Swaps in an antibody against a bacterial GIY-YIG domain-containing protein

Target, a bacterial GIY-YIG domain-containing protein: MAYSVYILKSKIDGNLYIGQTENISRRLEAHFEGHVKSTKNRRPLTLVHIEHFDSRSEAMRREKEIKRISSKDFKRRLRKRSFG

Starting antibody Fv, with heavy (HC) and light (LC) chains each numbered sequentially: VH: EVQLVESGGGLVQPGGSLRLSCAASGFTFSDTWMHWVRQAPGKGLEWVARIDPDDGDTRYADSVKGRFTISADTSKNTAYLQMNSLRAEDTAVYYCARGFGKVDQAYGIFPYWGQGTLVTVSS VL: DIQMTQSPSSLSASVGDRVTITCRASQDISDDPLNYLAWYQQKPGKAPKLLIYWASLLRSGVPSRFSGSGSGTDFTLTISSLQPEDFATYYCQQSLSSPYTFGQGTKVEIK

A model of the two together, with the target as the first chain:
């Protein structure tokens, strides 16, 4: 699996961060360590979702799709478990 | 660069006391939990204690409860392990370690370790 | 407390071999979507080094010949093609709750 879409939830503001990456561990570790400007001041973070894709175009499409979904609707879907 | 440096190890008699220090640099000290993990000669790893420097919350392994106290001084970026009533079975290399920063699912994962300091409890 | 049991205690293998180490937790250490299992490598006289966390995520900078799998109570570390620098002792560790317990270790020796 070469590409991932992931969702972090901020414990500070309760809102989501949706990202796409070709190196999930490097990207998550950057978030954890405060090296991603958009999430640095929103930590602590919780990983609530991860999906893996074979192509970048699929991952990018999925990322955009998730960003259009309201936080409430997406939280309801996450409670039912989501699979890629 | 994240660095953790332990100090304070040495030879001590049973029943004695010793204080270990873990000097931290290269990260925001209050962003992560600090842990002590020990390894007896020729044996495996045993988690000992942890502290959240942000609020002072602590947890201990049963083998050390009541005898060891973990603490932190955020002004010095240093964690401590006060060891009292030492026993021969406390003989080990003591490592300090830290978790990943500010992710509740990752505080118990140890990406960074110090070099260790040896404590020998012997007559 | 959660006990972690590794198998085997030791093994010998040749460079290029596929090596598999297993780890069993005394209770479920999964909490969807995560599996709270880490793997460490330790060489003599050195501190442990994190290889894998959450059962399958390779720590950045660790060679891709290392992989992890499993869920629930049963987990596996695989080295797809053993290299001379891989002889070491390997530990699994549950990261779900304190006390954060380790397996007893698996010593890997290169023939």
């Amino acid at each position: 699996m070469a590409y991932s879409v992931y969702i972090l939830k901020s414990k500070i503001d309760g809102n989501l961060y949706i990202g796409q990456t070709e190196n999930i561990s490097r990207r998550l570790e950057a978030h954890f360590e405060g090296h991603v400007k958009s999430t640095k001041n929103r930590r602590p973070l919780t990983l609530v979702h991860i999906e893996h894709f074979d192509s970048r175009s699929e991952a990018m499409r999925r990322e955009k799709e998730i960003k259009r979904i309201s936080s409430k609707d997406f939280k309801r879907r996450l409670r039912k478990r989501s699979f890629g | 660069e994240v660095q953790l440096v332990e100090s304070g190890g040495g030879l001590v008699q049973p029943g004695g006391s010793l204080r270990l220090s873990c000097a931290a640099s290269g990260f925001t000290f209050s962003d992560t939990w600090m842990h002590w993990v020990r390894q007896a000669p020729g044996k495996g790893l045993e988690w000992v204690a942890r502290i959240d420097p942000d609020d002072g919350d602590t947890r201990y392994a049963d083998s050390v409860k009541g005898r060891f106290t973990i603490s932190a001084d955020t002004s010095k970026n240093t964690a401590y392990l006060q060891m009292n009533s030492l026993r021969a079975e406390d003989t080990a290399v003591y490592y300090c370690a830290r978790g990943f920063g500010k992710v509740d699912q990752a505080y118990g994962i140890f990406p960074y370790w110090g070099q260790g300091t040896l404590v020998t409890v012997s007559s | 407390d959660i006990q972690m049991t590794q198998s085997p205690s030791s093994l010998s293998a040749s460079v290029g071999d596929r090596v598999t180490i297993t780890c069993r937790a005394s209770q479920d250490i999964s909490d969807d979507p995560l599996n709270y299992l880490a793997w460490y490598q330790q060489k003599p006289g050195k501190a442990p080094k994190l290889l894998i966390y959450w059962a399958s995520l390779l720590r950045s900078g660790v060679p891709s010949r290392f992989s992890g799998s499993g869920s629930g109570t049963d987990f596996t570390l695989t080295i797809s093609s053993l290299q001379p620098e891989d002889f070491a002792t390997y530990y699994c560790q549950q990261s779900l709750s304190s006390p954060y317990t380790f397996g007893q270790g698996t010593k890997v020796e290169i023939k």

All structures and binding changes below were predicted by computation, not observed in experiments.

1. The first round combined HC Asp31→Asn, HC Met34→Lys and HC Gln105→Asp. HC Asp31 formed a salt bridge with target Arg43 (residues without HC or LC are the target's), and HC Met34 had no steady contact. HC Gln105 lay against Thr46 and Leu47, hydrogen-bonding to the latter's backbone. The set was predicted to impair binding severely and was dropped. No reliable pose emerged, but aspartate cannot donate a side-chain hydrogen bond as glutamine can, which may have mattered.

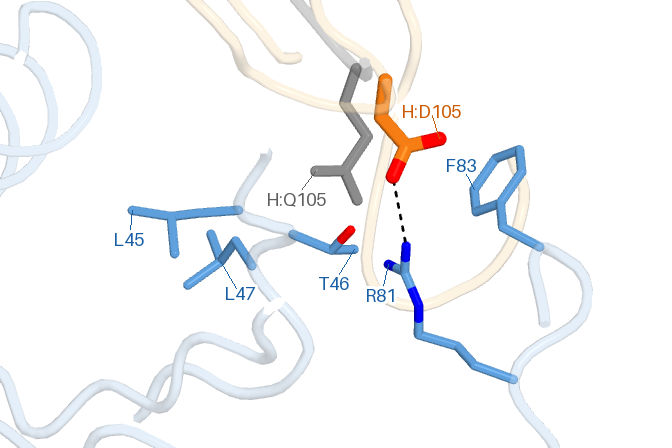
HC Gln105→Asp near Thr46 and Leu47, with the old side chain gray, the new one orange and target residues blue. Only one of the repeated predictions is pictured each time, with dashes for its possible hydrogen bonds; the text counts only contacts that most of the models share.

2. HC Gln105→Asn shortened that same amide, while LC Leu96→Tyr replaced a residue without steady contact. The pair was predicted to improve binding and became the running best. Asparagine kept the glutamine's contacts and tyrosine gained none, so the contacts did not explain the benefit.

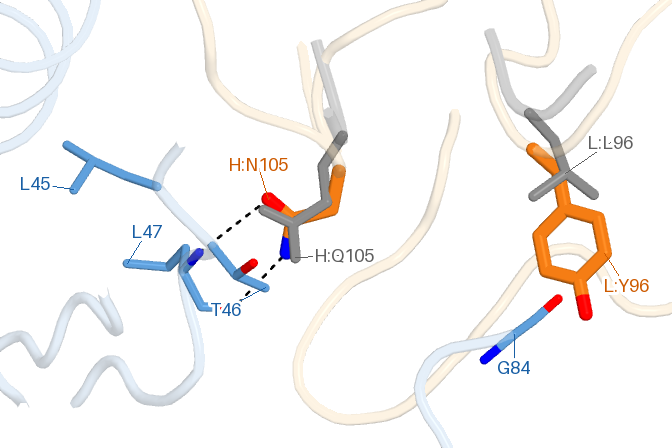
HC Gln105→Asn and LC Leu96→Tyr, with target Thr46, Leu47 and Gly84.

3. HC Tyr112→Pro changed a residue grazing Glu33, and LC Leu57→Gln one resting on Ile24. Predicted to diminish binding sharply, both were discarded. The complex could not be modelled confidently; proline may have distorted its loop, or glutamine spoiled a hydrophobic contact.

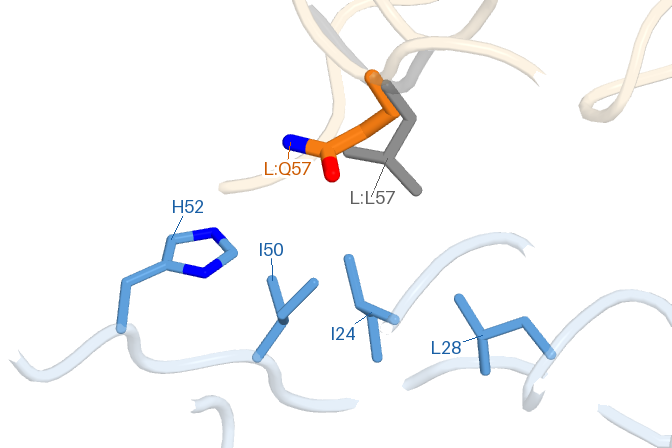
LC Leu57→Gln laid onto the earlier pose, near target Ile24, Leu28 and Ile50.

4. HC Lys102→Met came with LC Leu58→Thr. The lysine lay against Arg43 and Pro44 and paired backbones with Leu45; the leucine's backbone bonded to Ser25. These swaps were predicted to boost binding and were carried forward. Both backbone bonds survived, methionine nestled among His31, Phe32, Gly34, Lys40 and Arg43, and HC Asp54 gained a salt bridge to Arg43. A flexible, neutral side chain probably suited this partly aromatic, positively edged pocket.

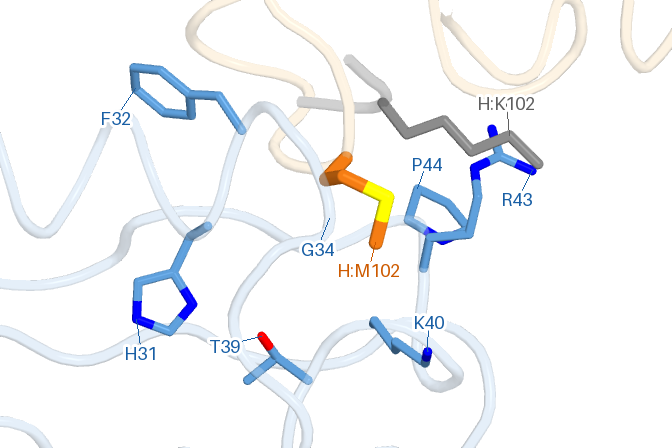
HC Lys102→Met among target His31, Phe32, Lys40 and Arg43.

5. Next came HC Arg50→Gln, at a residue bonded to the Gly84 backbone, and LC Asp31→Glu, at one brushing Arg79 and Lys80. Predicted binding hardly changed, and the running best stood. Glutamate only grazed Arg81, while the Gly84 contacts and the HC Asp54 salt bridge disappeared, suggesting that they contributed little.

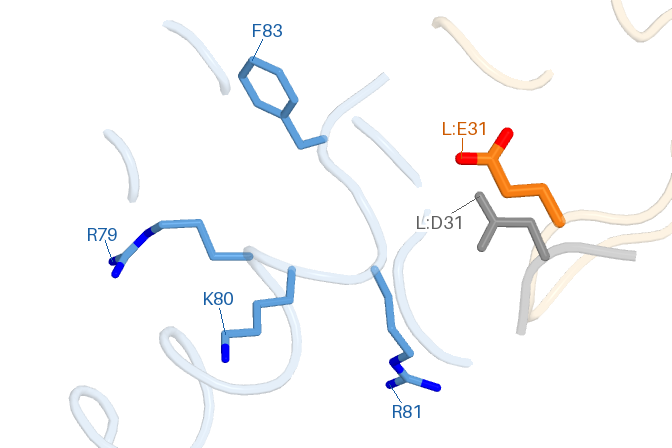
LC Asp31→Glu beside target Arg79, Lys80 and Arg81.

6. HC Met102→Glu altered the pocket residue, LC Pro33→Asn a contact with Val48, His49 and Ile50, and LC Ser98→Ala a faint touch on Phe83 and Gly84. The trio was predicted to impair binding greatly and was rejected. Glutamate formed a salt bridge with Arg43 but left Lys40, and asparagine merely skimmed His49 and Ile50. Lost packing plausibly outweighed the new charge pair.

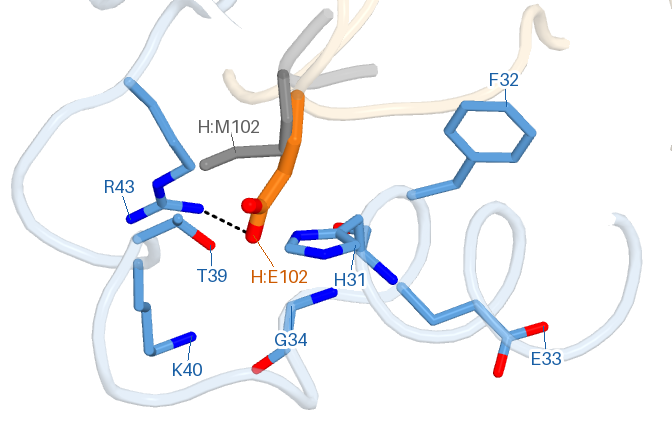
HC Met102→Glu with target His31, Phe32, Gly34 and Arg43.

7. LC Ser95→Val and LC Ser97→Tyr enlarged serines that respectively grazed Arg79 and leaned on Phe83. They were predicted to diminish binding markedly and were not kept. Neither new residue held a target contact, and LC Pro33 lost Ile50, perhaps because the added bulk disturbed neighboring loops.

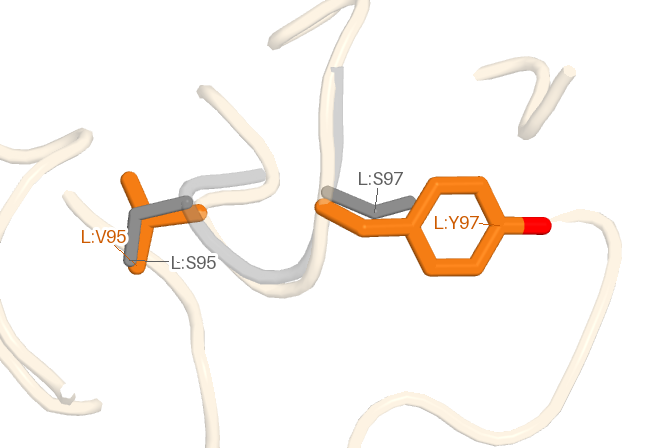
LC Ser95→Val and LC Ser97→Tyr, with the old binder laid onto the new pose and no target residue close enough to draw.

8. This round joined HC Trp33→Tyr, at a Gly84 contact, HC Met102→Lys, in the pocket, and HC Tyr107→Pro, at a residue skimming Arg43, Pro44 and Arg81. The combination, predicted to impair binding heavily, was set aside. The pose shifted, lysine retreated to Arg43 and Pro44, and the other two made no steady contact. This fitted a preference for methionine without isolating it.

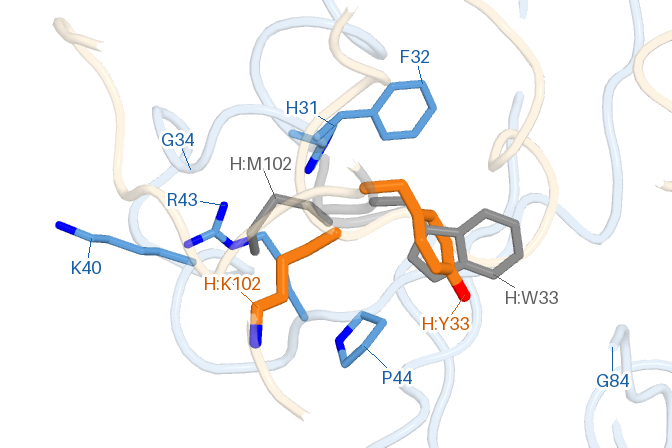
HC Met102→Lys and HC Trp33→Tyr, with target Phe32, Arg43, Pro44 and Gly84.

9. HC Asp104→Ser accompanied LC Ser60→Tyr. The aspartate had a salt bridge to Lys11 and hydrogen bonds to Leu45, Thr46 and Arg81; LC Ser60 held Glu29 through backbone and side chain. Binding was predicted to stay about level, so neither was adopted. HC Ser104 kept Leu45 and Thr46 and met Phe83, while tyrosine kept the backbone bond and reached Arg26. New contacts may have offset those lost.

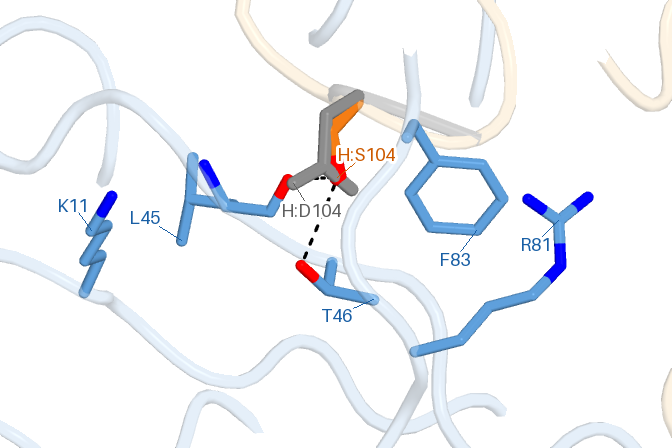
HC Asp104→Ser near target Lys11, Leu45, Thr46 and Phe83.

10. HC Phe100→Tyr changed a ring lying on Glu29 and Phe32, HC Asp104→Asn the partner of Lys11, and LC Asp31→Gln the residue brushing Arg79 and Lys80. Together they were predicted to improve binding, giving a new running best. Tyrosine kept the ring's contacts. Asparagine retained Leu45 and Thr46 and added packing and a hydrogen bond with Phe83, while glutamine bonded to Ser82. Both new bonds went to the target's backbone and probably helped secure its tail.

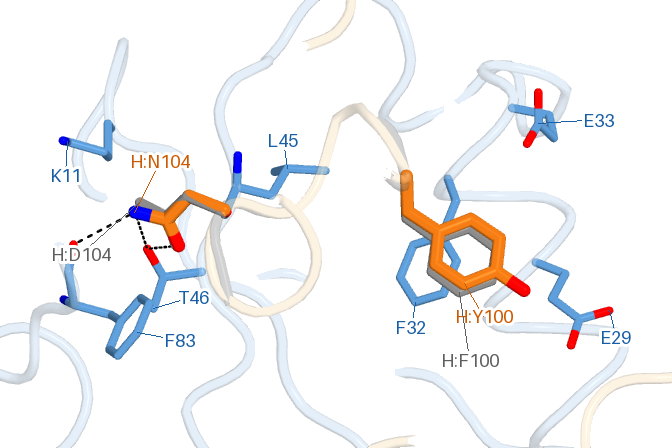
HC Asp104→Asn and HC Phe100→Tyr, with target Glu29, Phe32, Thr46 and Phe83.

11. HC Tyr107→Trp, LC Tyr36→Thr and LC Ser60→Thr replaced residues that grazed Pro44, pressed on Phe83 and bonded to Glu29, respectively. The set was predicted to diminish binding and was dropped. Tryptophan settled on Pro44 and the Glu29 bonds persisted, but LC Thr36 lost Phe83. Both new tail bonds and the salt bridge from HC Arg98 to Glu33 also vanished, likely adding to the cost.

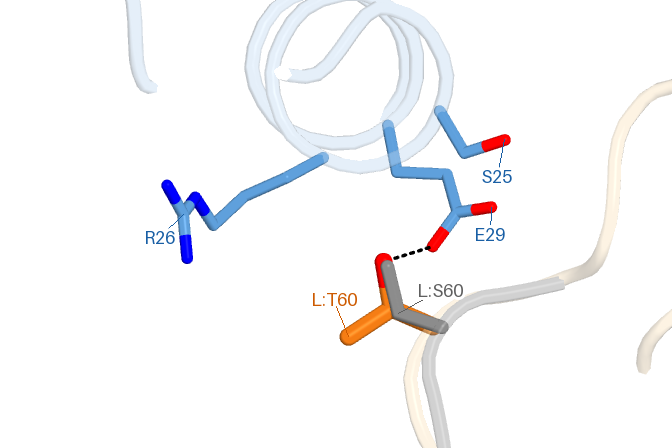
LC Ser60→Thr beside target Ser25, Arg26 and Glu29.

12. HC Asn105→Ala removed the amide at Thr46 and Leu47, LC Asp32→Glu lengthened a residue grazing Arg81, and LC Pro33→Ile replaced a ring covering Leu47 through Ile50. They were predicted to impair binding strongly, and the running best stood. Alanine and glutamate had no steady contacts and isoleucine missed Ile50, suggesting a looser fit along this strand.

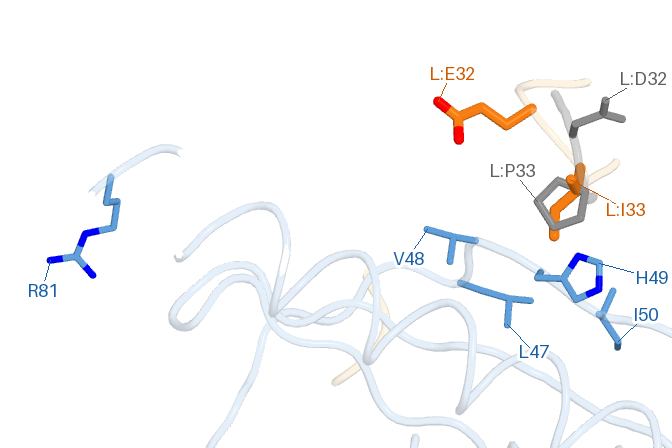
LC Pro33→Ile and LC Asp32→Glu, with target Leu47 through Ile50 and Arg81.

13. HC Asn105→Leu, LC Ser60→Pro and LC Tyr96→Asn changed partners of Leu47, Glu29 and, by now, Phe83. This variant was predicted to diminish binding steeply and was discarded. It had no dependable pose. Lost hydrogen bonds were a plausible cause, since leucine lacks an amide and proline has neither a hydroxyl nor a backbone NH.

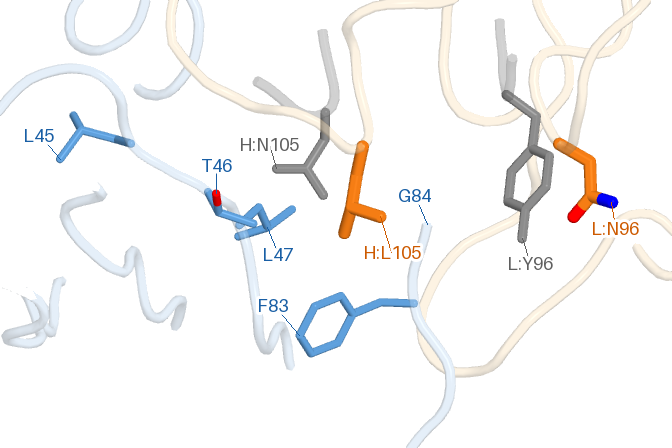
HC Asn105→Leu and LC Tyr96→Asn, with target Thr46, Leu47 and Phe83.

14. HC Asn105→Asp and LC Ser60→Ala again changed the residues bonded to Leu47 and Glu29. The pair was predicted to impair binding severely and was rejected. The pose was uncertain, as with HC Asp105 in round 1. Because round 9 tolerated losing the serine, aspartate was the likelier culprit.

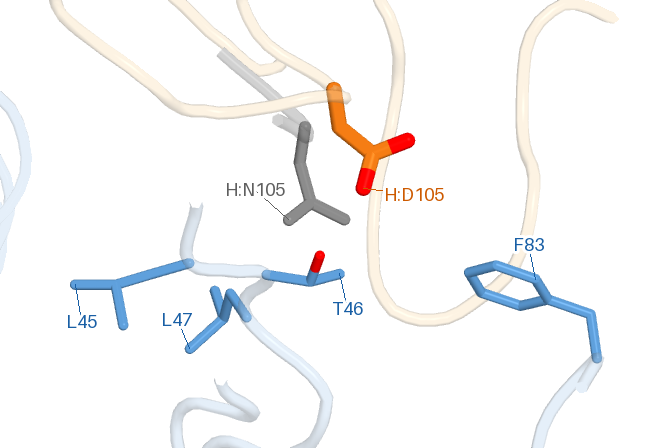
HC Asn105→Asp near target Leu45, Thr46 and Leu47.

15. HC Tyr100→Trp, at Glu29 and Phe32, joined HC Met102→Leu, in the pocket, and LC Leu34→Phe, at Leu47. Predicted to diminish binding greatly, they were not retained. Tryptophan added a bond to Glu33, and phenylalanine spread along the strand while LC Pro33 lost His49 and Ile50. Leucine's side chain reached only Gly34 and Arg43, so its branched shape may have fitted poorly.

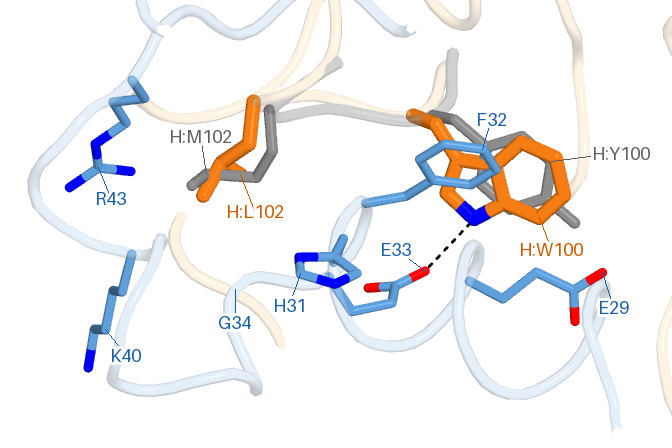
HC Met102→Leu and HC Tyr100→Trp, with target Phe32, Glu33, Gly34 and Arg43.

16. HC Gly101→Thr added a side chain where glycine skimmed His31 and Phe32, and LC Pro33→Ala trimmed the ring on the strand. The two were predicted to impair binding sharply and were dropped. Threonine bonded to the Phe32 backbone, but alanine lost the whole strand contact, probably the greater effect.

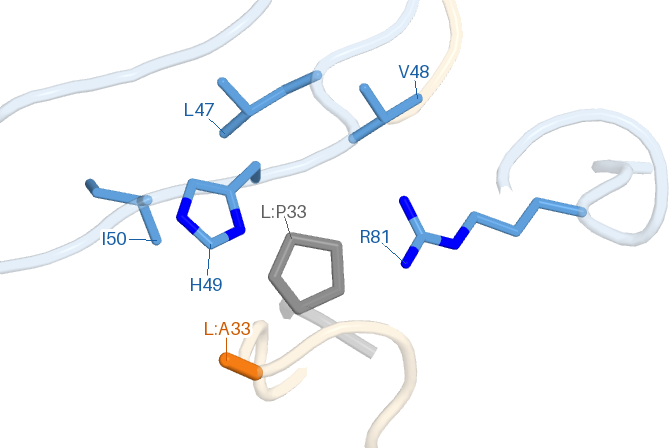
LC Pro33→Ala beside target Leu47 through Ile50.

17. HC Asp31→Arg reversed the charge paired with Arg43, and HC Gly101→Arg enlarged the glycine near Phe32. These swaps were predicted to diminish binding heavily, leaving the running best unchanged. Both arginines sat close to Arg43, suggesting repulsion, and HC Met102 lost Gly34 and Lys40.

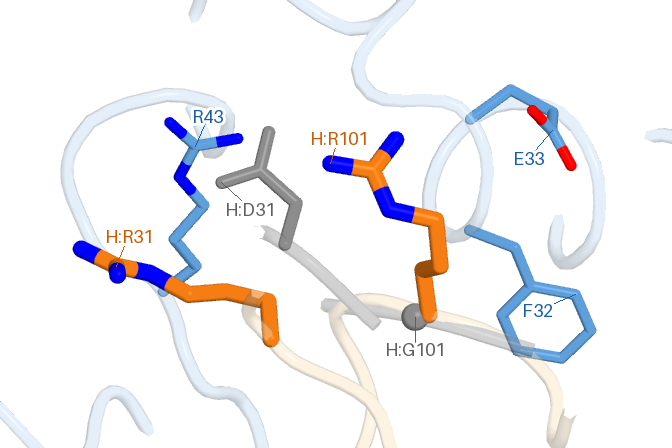
HC Gly101→Arg and HC Asp31→Arg, with target Phe32, Glu33 and Arg43.

18. HC Asn104→Asp and LC Gln31→Asp reverted the amides bonded to Phe83 and Ser82. The reversal was predicted to impair binding and was not kept. Salt bridges to Lys11 and Lys80 replaced those bonds. With HC Tyr100 unchanged, this implied that at least one amide served better than the acid.

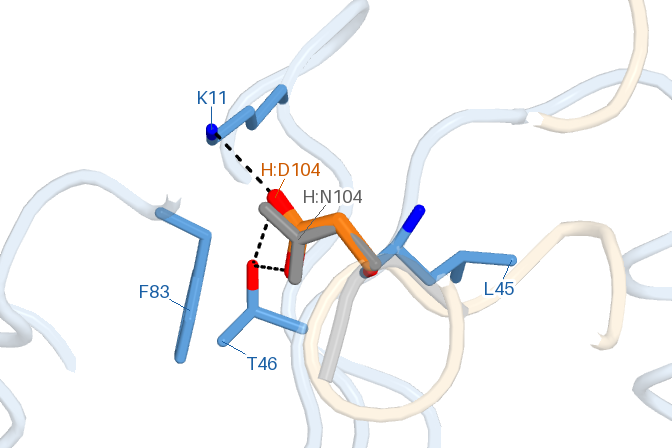
HC Asn104→Asp near target Lys11, Thr46 and Phe83.

The best design overall came from round 10. It carried HC Phe100→Tyr, HC Lys102→Met, HC Asp104→Asn, HC Gln105→Asn, LC Asp31→Gln, LC Leu58→Thr and LC Leu96→Tyr, which together were predicted to boost binding greatly over the start.

Final sequence: VH: EVQLVESGGGLVQPGGSLRLSCAASGFTFSDTWMHWVRQAPGKGLEWVARIDPDDGDTRYADSVKGRFTISADTSKNTAYLQMNSLRAEDTAVYYCARGYGMVNNAYGIFPYWGQGTLVTVSS VL: DIQMTQSPSSLSASVGDRVTITCRASQDISQDPLNYLAWYQQKPGKAPKLLIYWASLTRSGVPSRFSGSGSGTDFTLTISSLQPEDFATYYCQQSYSSPYTFGQGTKVEIK

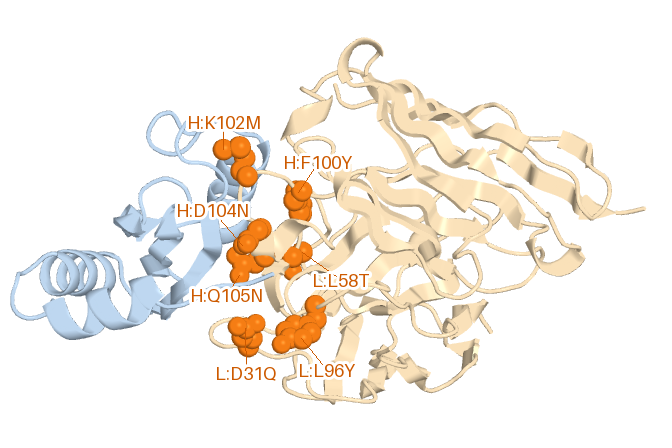
The final complex, with the target pale blue, the binder pale orange and side chains that differ from the start as orange spheres.

The predictions favored an interface centered on the third HC binding loop: an aromatic at HC 100 against Phe32, flexible methionine at HC 102 in the adjacent pocket, and short neutral amides at HC 104 and HC 105 along Leu45 to Leu47. Around this core, they favored proline at LC 33 on the strand, glutamine at LC 31 and tyrosines at LC 36 and LC 96 on the tail, leucine at LC 57 on Ile24, and an acid at HC 31 facing Arg43. Although swaps always came in groups, the predictions argued against positive charge near Arg43, charge or branching at HC 102, losing the HC 105 amide or LC 33 proline, new prolines in the loops, and trading packing or bonds to the target's backbone for salt bridges.